The target is PhnG, a phosphonate C-P lyase system protein from Jeotgalicoccus.

Target sequence: MKRKEWSALIARYGRDEAIEFFETHKNDLDFEVISGPELGLTMVKMREHAQNSLFYIGEVLITETKIRSGQTVGVGLIKGEDETFSLALSFIDLVNKCSEFTEEFNMMIEKLSAIEDENVKERTERILQTKVSFDMMND

Starting antibody Fv, numbered sequentially along each chain: VH: EVQLQQSGTVLARPGASVKMSCEASGYIFTFYYIHWLKKRPGQGLEWIGTINTENGGTSYNQRFKGKAKLTAVTSTSTAYMELSSLTNEDSAVYYCTRSYALFPGSHRFDYWGQGTTLTVSS VL: DIQMTQTTSSLSASLGDRVTISCRASQDINNRLTWYQQKPDGTVKLLIYYASNLKSGVPSRFSGSGSGTDYSLTISNLEQEDVANYFCQQFYSLPLTFGGGTKLEIK

Folding the sequences together gives this model.
Amino acid sequence: MKRKEWSALIARYGRDEAIEFFETHKNDLDFEVISGPELGLTMVKMREHAQNSLFYIGEVLITETKIRSGQTVGVGLIKGEDETFSLALSFIDLVNKCSEFTEEFNMMIEKLSAIEDENVKERTERILQTKVSFDMMND
Amino acid sequence: EVQLQQSGTVLARPGASVKMSCEASGYIFTFYYIHWLKKRPGQGLEWIGTINTENGGTSYNQRFKGKAKLTAVTSTSTAYMELSSLTNEDSAVYYCTRSYALFPGSHRFDYWGQGTTLTVSS
Amino acid sequence: DIQMTQTTSSLSASLGDRVTISCRASQDINNRLTWYQQKPDGTVKLLIYYASNLKSGVPSRFSGSGSGTDYSLTISNLEQEDVANYFCQQFYSLPLTFGGGTKLEIK
């Protein structure tokens, strides 16, 4: 699973699990904080599908942390103000790049992915039920 | 919405056995350990034991070995605790609760059952 | 067994106050400490894990601190919904053990 995919999954469903992962393992790997956690702003872009063009719609608050072990850097980036979560994500990024705790990480991601799959199923069923109700009301 | 629904109040005589249930819903049952706790009036909570719902493995507080037996049925998402050879000291409220089964020793109890009251009287 | 002690069994405070609830372990538990809130209706919520990490969805007026044997839960800007029993739990070693609780009332 690519970094973009697992980081989005954790951001959506796995904040407390990611923080617990960090707390469990933080003393089992030498690392240093090289920047943050710190607040920043990033530009929000929207892709206009009819012409496939980008345009900016505003700025959003982020929290960013960078940590290092040897030559390897882990980056934790989250939307909003959440220093603890940003730090936990940077640690997870670092350990993935170092191939540390791979089994524990894979188990966490599998469980979070299953939770996402169940939520998508429920949302889809709710949308379909609403559509049926509208069709019945179109007398 | 995560729920742990426990079975109802039990009245029992000394020497009997009781089996109480904790039915889970709103989450993937095998992703969480189930823990059982005892609360007597005027005393703090006591940890009875933990069951791994995926493989049935158990860990007990030494004080409850031989008293409590934990089981789980994955097809119904239900954990059970059986208390045997009941005495007056077993009268209490019993809770089930869960923790995320990611690491050994993960004991962040985020959702609790409503409790089952057991009264043992002669 | 690790004994967890909350010496204050009940506490009264006013709306908007800041209160601190203490929990002491009989030995160093290396921040393996969790705080819970039990409302009058019996429902229990996890507030803080690993001594200082705020659980998702818990108001930021709750915070945890401490290390070694001494831990604290702090509640800022008390609200009526904070009327509850607050207790700690160690998970450093088995058996898991709990503090006796501190009942918070608002006048």
């Amino acid at each position: 699973m690519k970094r973009k995919e697992w980081s989005a999954l954790i951001a959506r469903y796995g904040r407390d699990e990611a923080i617990e992962f960090f707390e469990t393992h933080k003393n089992d790997l030498d690392f240093e904080v090289i920047s943050g956690p710190e607040l920043g702003l990033t530009m929000v872009k929207m892709r206009e599908h009819a012409q496939n063009s980008l345009f900016y719609i505003g700025e959003v608050l982020i929290t960013e942390t960078k940590i290092r072990s040897g030559q390897t850097v882990g980056v934790g980036l989250i939307k909003g103000e959440d220093e603890t979560f940003s730090l936990a994500l940077s640690f997870i990024d670092l350990v993935n790049k170092c191939s540390e705790f791979t089994e524990e990480f894979n188990m966490m991601i599998e469980k979070l992915s299953a939770i996402e799959d169940e939520n998508v199923k429920e949302r889809t069923e709710r949308i379909l039920q609403t559509k049926v109700s509208f069709d019945m009301m179109n007398d | 919405e995560v729920q742990l629904q426990q079975s109802g109040t039990v009245l029992a005589r000394p020497g009997a056995s009781v089996k109480m249930s904790c039915e889970a819903s709103g989450y993937i049952f095998t992703f969480y350990y189930i823990h059982w706790l005892k609360k007597r009036p005027g005393q703090g909570l006591e940890w009875i034991g933990t069951i791994n719902t995926e493989n049935g493995g158990t860990s007990y507080n030494q004080r409850f070995k031989g008293k409590a037996k934990l089981t789980a049925v994955t097809s119904t998402s239900t954990a059970y605790m059986e208390l045997s050879s009941l005495t007056n000291e077993d009268s209490a409220v019993y809770y089930c609760t869960r923790s995320y089964a990611l690491f050994p020793g993960s004991h962040r109890f985020d959702y609790w059952g409503q409790g089952t009251t057991l009264t043992v009287s002669s | 067994d690790i004994q967890m002690t909350q010496t204050t069994s009940s506490l009264s405070a006013s709306l908007g106050d800041r209160v601190t609830i203490s929990c002491r372990a009989s030995q160093d538990i290396n921040n393996r400490l969790t705080w819970y809130q039990q409302k009058p209706d019996g429902t229990v919520k996890l507030l803080i894990y690993y001594a200082s990490n705020l659980k998702s969805g818990v108001p930021s007026r709750f915070s945890g601190s401490g290390s070694g044997t001494d831990y604290s839960l702090t509640i800022s800007n008390l609200e009526q919904e904070d009327v509850a029993n607050y207790f700690c739990q160690q998970f450093y070693s088995l058996p898991l053990t709990f503090g006796g609780g501190t009942k918070l009332e608002i006048k």

All structures and outcomes described here come from computation, not from laboratory measurement.

## VL S56D

The first mutant carries S56D in CDR-L2 and ranks level with the starting design, which remains the incumbent. VL Ser56 hydrogen-bonds to target Asp16 through both backbone and side chain. Aspartate keeps the backbone bond and rests against target Arg15, but it gives up the side-chain bond and brings a negative charge close to Asp16. VL Tyr50 also gains contact with target Glu20. The gains and losses plausibly cancel.

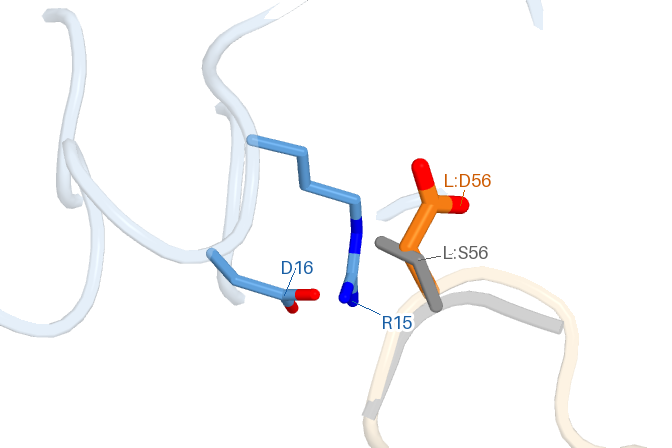
VL S56D beside target Arg15 and Asp16, with the old side chain in gray, the new one in orange and target residues in blue. Here and below, any dashes link polar atoms that lie close in one sampled model; the text counts only contacts that most of the models share.

## VH F31Y and N52D

Pairing F31Y in CDR-H1 with N52D in CDR-H2 gives a mutant that ranks lower. VH Tyr31 lies against target Lys111 and Ala114 as phenylalanine does, and VH position 52 makes no lasting contact in either form. Elsewhere, VH Phe103 loses target His25 and Glu104, and VH Arg108 loses its packing on target Asp16. The cost may be indirect, and it cannot be assigned to either swap.

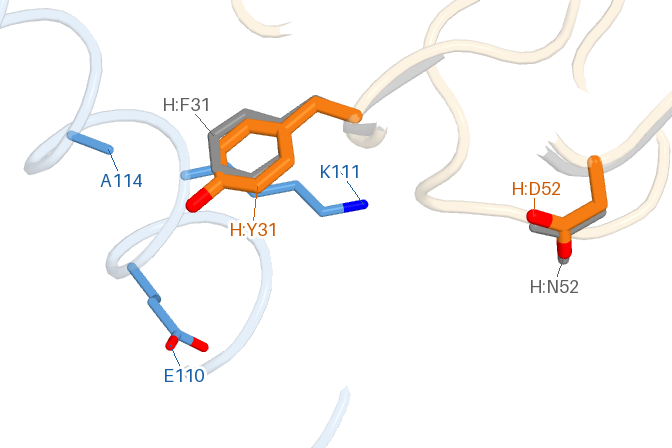
VH F31Y and N52D, with target Glu110, Lys111 and Ala114.

## VH Y32F and Y100A

With Y32F in CDR-H1 and Y100A in CDR-H3, the design ranks lower than the incumbent. VH Tyr100 packs against target Glu17 and Lys111, which alanine is too short to reach, although VH Leu102 picks up contact with Lys111. VH Tyr32 only grazes Glu17, and phenylalanine there has no stable partner. Losing the ring at position 100 is a plausible cause, but the swaps are not tested separately.

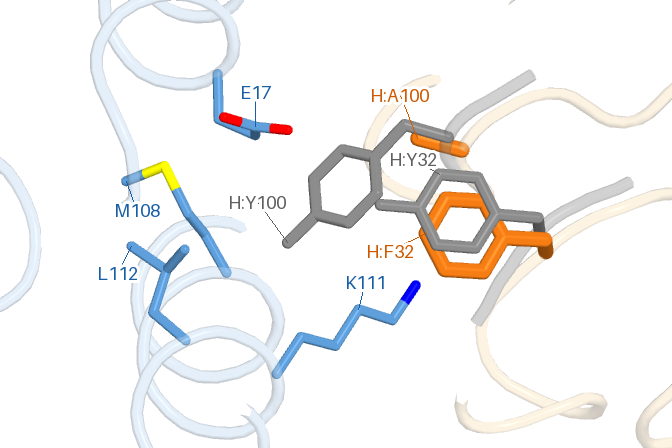
VH Y100A and Y32F, with target Glu17, Met108, Lys111 and Leu112.

## VH Y27M

The CDR-H1 swap Y27M ranks higher, and this mutant becomes the incumbent. Neither tyrosine nor methionine holds a contact with the target. Elsewhere, VL Tyr50 gains target Glu20, while VH Phe103 loosens from target His25 and Glu104. These shifts do not explain the improvement; an effect on the shape of the loop is one possibility.

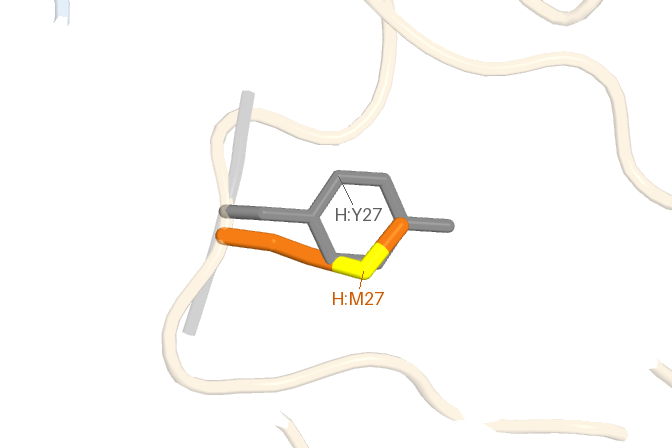
VH Y27M, with no target residue near enough to be drawn.

## VH R108Y

Introducing R108Y into CDR-H3 leaves the design ranking lower. VH Arg108 forms salt bridges with target Glu17 and Glu20 and leans on Asp16. Tyrosine packs against Glu20 and hydrogen-bonds to it, but a neutral ring cannot balance this acidic cluster, which probably accounts for the decline. The hydrogen bonds from the VH Ala101 backbone to target Lys111 and from VL Tyr50 to target Thr24 also disappear.

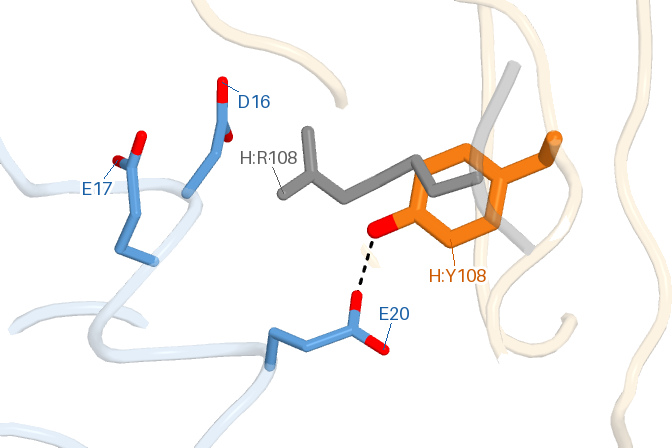
VH R108Y, with target Asp16, Glu17 and Glu20.

## VH F103N

The F103N mutant, also in CDR-H3, ranks far lower. In the incumbent, VH Phe103 lightly touches target Glu20, Phe21, Thr24, His25 and Glu104. With asparagine, the antibody cannot be placed reliably on the target, so its contacts are unknown. A broad, nonpolar ring may cover this helical surface in a way that a small polar amide cannot, even when each contact looks slight.

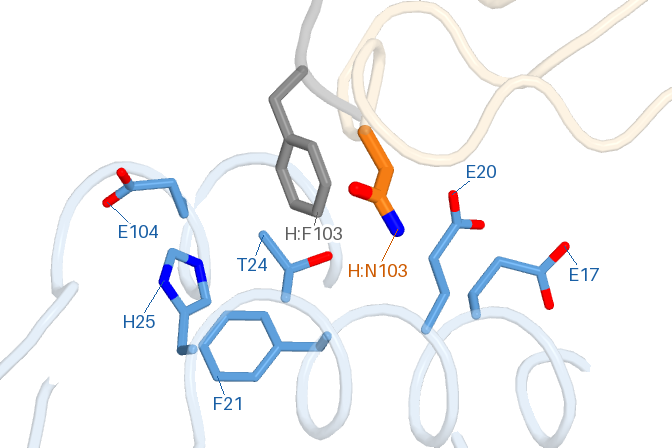
VH F103N laid onto the earlier design's pose, with target Glu20, Phe21, Thr24, His25 and Glu104.

## VL R32H and K55Y

Together, R32H in CDR-L1 and K55Y in CDR-L2 rank higher, and both join VH Y27M in the incumbent. VL Lys55 only brushes target Arg15 and Asp16, whereas tyrosine settles against Asp16. VL His32 gives up arginine's marginal contact with target Glu23, and VL Tyr50 loses its packing on target Glu20 and its hydrogen bond to Thr24. The new ring may outweigh these losses, though either swap could be responsible.

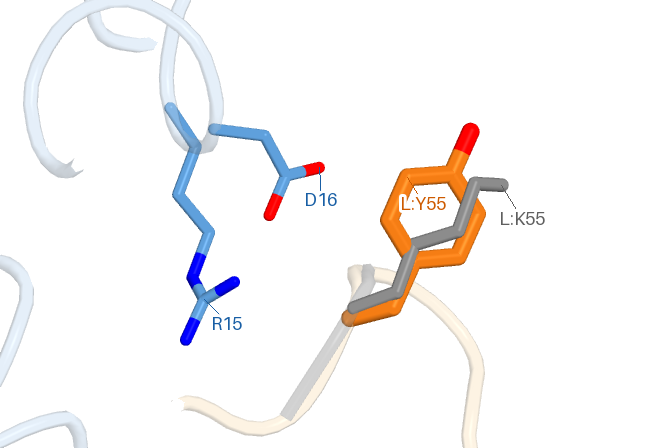
VL K55Y, with target Arg15 and Asp16.

## VH I28L

The conservative CDR-H1 swap I28L ranks lower. VH Ile28 sits against target Ala114 and Ile115; leucine keeps both and also reaches Glu118. The contacts alone therefore do not explain the result. The beta-branched shape of isoleucine may suit the loop or the target helix better.

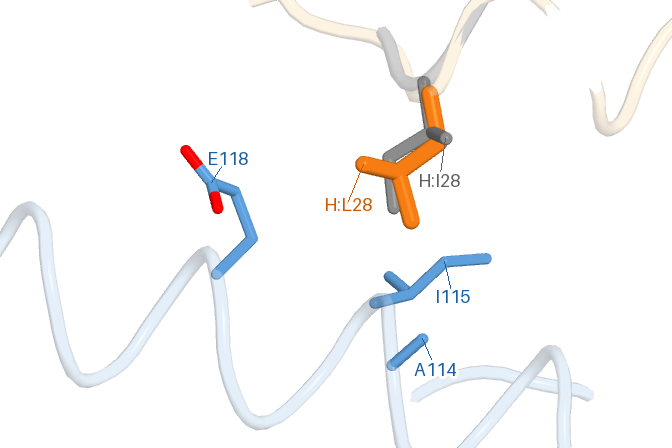
VH I28L, with target Ala114, Ile115 and Glu118.

## VH L102M and VL Y50N

A mutant combining L102M in CDR-H3 with Y50N in CDR-L2 ranks far lower. In the incumbent, VH Leu102 makes nonpolar contact with target Met107 and Met108, and VL Tyr50 lies against target Glu23. The mutant has no dependable predicted arrangement on the target. A more flexible side chain at one site and a missing ring at the other could each loosen the fit, and their shares cannot be separated.

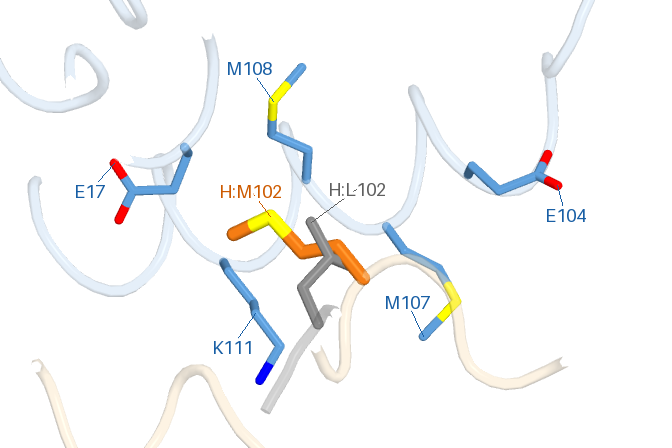
VH L102M, with target Glu104, Met107, Met108 and Lys111.

## VH Y100F

With Y100F in CDR-H3, the mutant ranks higher and takes over as incumbent. VH Phe100 packs against target Glu17 and Lys111 just as tyrosine does, so the hydroxyl appears dispensable and may be costly to bury. VH Phe103 gains firmer contact with target Thr24, while VH Glu1 comes near the like charge of target Glu122. Taken with the earlier alanine mutant, this suggests that the ring is what the site rewards.

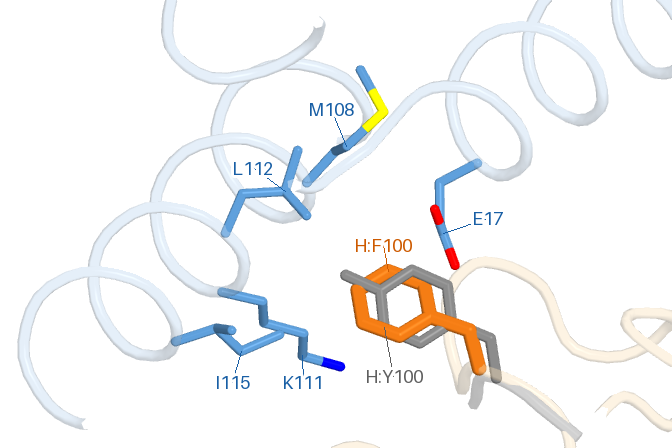
VH Y100F, with target Glu17, Met108, Lys111, Leu112 and Ile115.

## VL Y49K

The framework swap Y49K ranks far lower than the incumbent. VL Tyr49 hydrogen-bonds to target Asp16 and packs against both Asp16 and Ile19. Lysine manages only a hydrogen bond to the Asp16 backbone, with no salt bridge despite the nearby acids. A complementary charge seems a poor substitute here for the ring's fit against the helix.

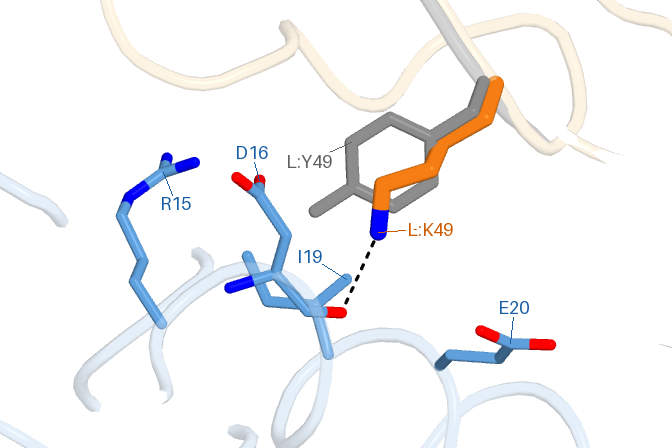
VL Y49K, with target Arg15, Asp16, Ile19 and Glu20.

## VH I28T and VL Y55G

When I28T in CDR-H1 accompanies Y55G in CDR-L2, the design ranks lower. The smaller, more polar VH Thr28 no longer holds target Ala114 and Ile115, and VL Gly55 has no side chain to set against target Asp16. Hydrogen bonds to target Arg15 from the VL Leu54 backbone and from VL Ser56 also vanish. Both sites lose packing, so both may contribute.

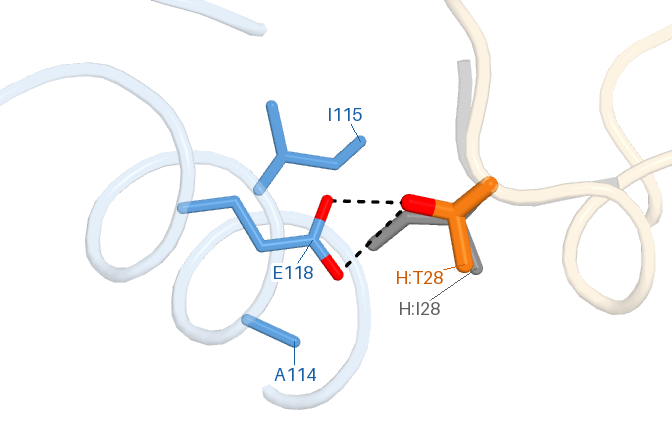
VH I28T, with target Ala114, Ile115 and Glu118.

## VH F31R and F100Y

This mutant joins F31R in CDR-H1 to the reversion F100Y and ranks far lower. No trustworthy complex emerges. In the incumbent, VH Phe31 covers target Lys111, Ala114 and Ile115, and VH Phe100 meets target Glu17 and Lys111. Earlier designs dock with VH Tyr100, so the reversion alone is unlikely to explain the collapse. Arginine would put a positive charge on a largely nonpolar patch beside Lys111, making it the likelier cause.

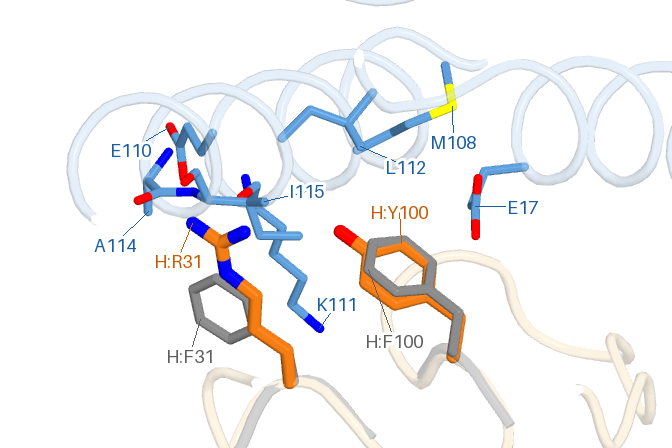
VH F31R and F100Y laid onto the earlier design's pose, with target Glu17, Lys111, Ala114 and Ile115.

## VH Y32G and R108I

Combining Y32G in CDR-H1 with R108I in CDR-H3 produces a mutant that ranks far lower, and its position on the target is uncertain. Isoleucine cannot reproduce the salt bridges from VH Arg108 to target Glu17 and Glu20, a loss also seen with R108Y. VH Tyr32 only skims target Ile115, but glycine could make its loop more mobile, so the drop cannot be pinned on one swap.

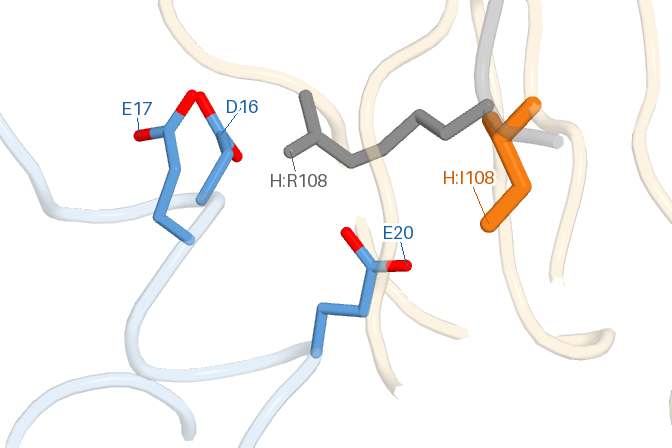
VH R108I laid onto the earlier design's pose, with target Asp16, Glu17 and Glu20.

## The final design and what PhnG favors

The best design carries VH Y27M and Y100F with VL R32H and K55Y. It ranks far higher than the start, and its interface is predicted with confidence.

Final sequence: VH: EVQLQQSGTVLARPGASVKMSCEASGMIFTFYYIHWLKKRPGQGLEWIGTINTENGGTSYNQRFKGKAKLTAVTSTSTAYMELSSLTNEDSAVYYCTRSFALFPGSHRFDYWGQGTTLTVSS VL: DIQMTQTTSSLSASLGDRVTISCRASQDINNHLTWYQQKPDGTVKLLIYYASNLYSGVPSRFSGSGSGTDYSLTISNLEQEDVANYFCQQFYSLPLTFGGGTKLEIK

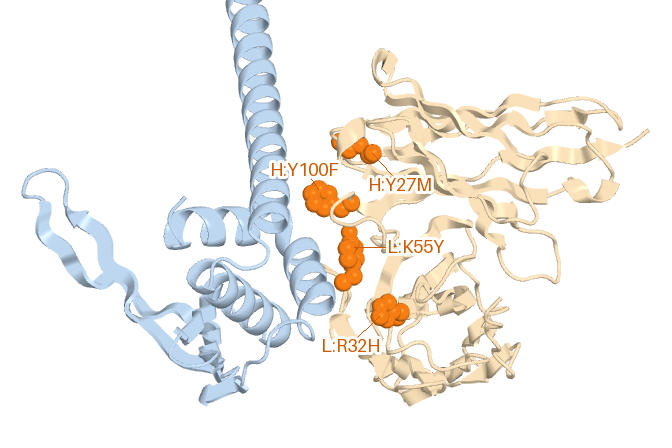
The whole final complex, with the target in pale blue, the binder in pale orange and side chains that differ from the start as orange spheres.

On the acidic target helix running from Arg15 to His25, the predictions favor one well-placed positive charge among aromatic rings. VH Arg108 pairs with Glu17 and Glu20, VL Tyr49 covers Asp16 and Ile19, and VH Phe103 spans the surface around Phe21 and Thr24. VL Tyr55 on Asp16 and VL Tyr50 on Glu23 fit this pattern, though their evidence comes from paired swaps. VH Ser106, VL Asn53 and VL Ser56 supply hydrogen bonds.

Along the target stretch from Met108 to Ile115, the predictions favor nonpolar side chains of particular shapes: isoleucine at VH 28, phenylalanine at VH 100 and, less certainly, phenylalanine at VH 31 and leucine at VH 102. Methionine at VH 27 is preferred to tyrosine without touching the target.

The predictions disfavor removing the charge at VH 108 and replacing interface rings with small or charged side chains, even where a ring's contacts look light or a new charge looks complementary.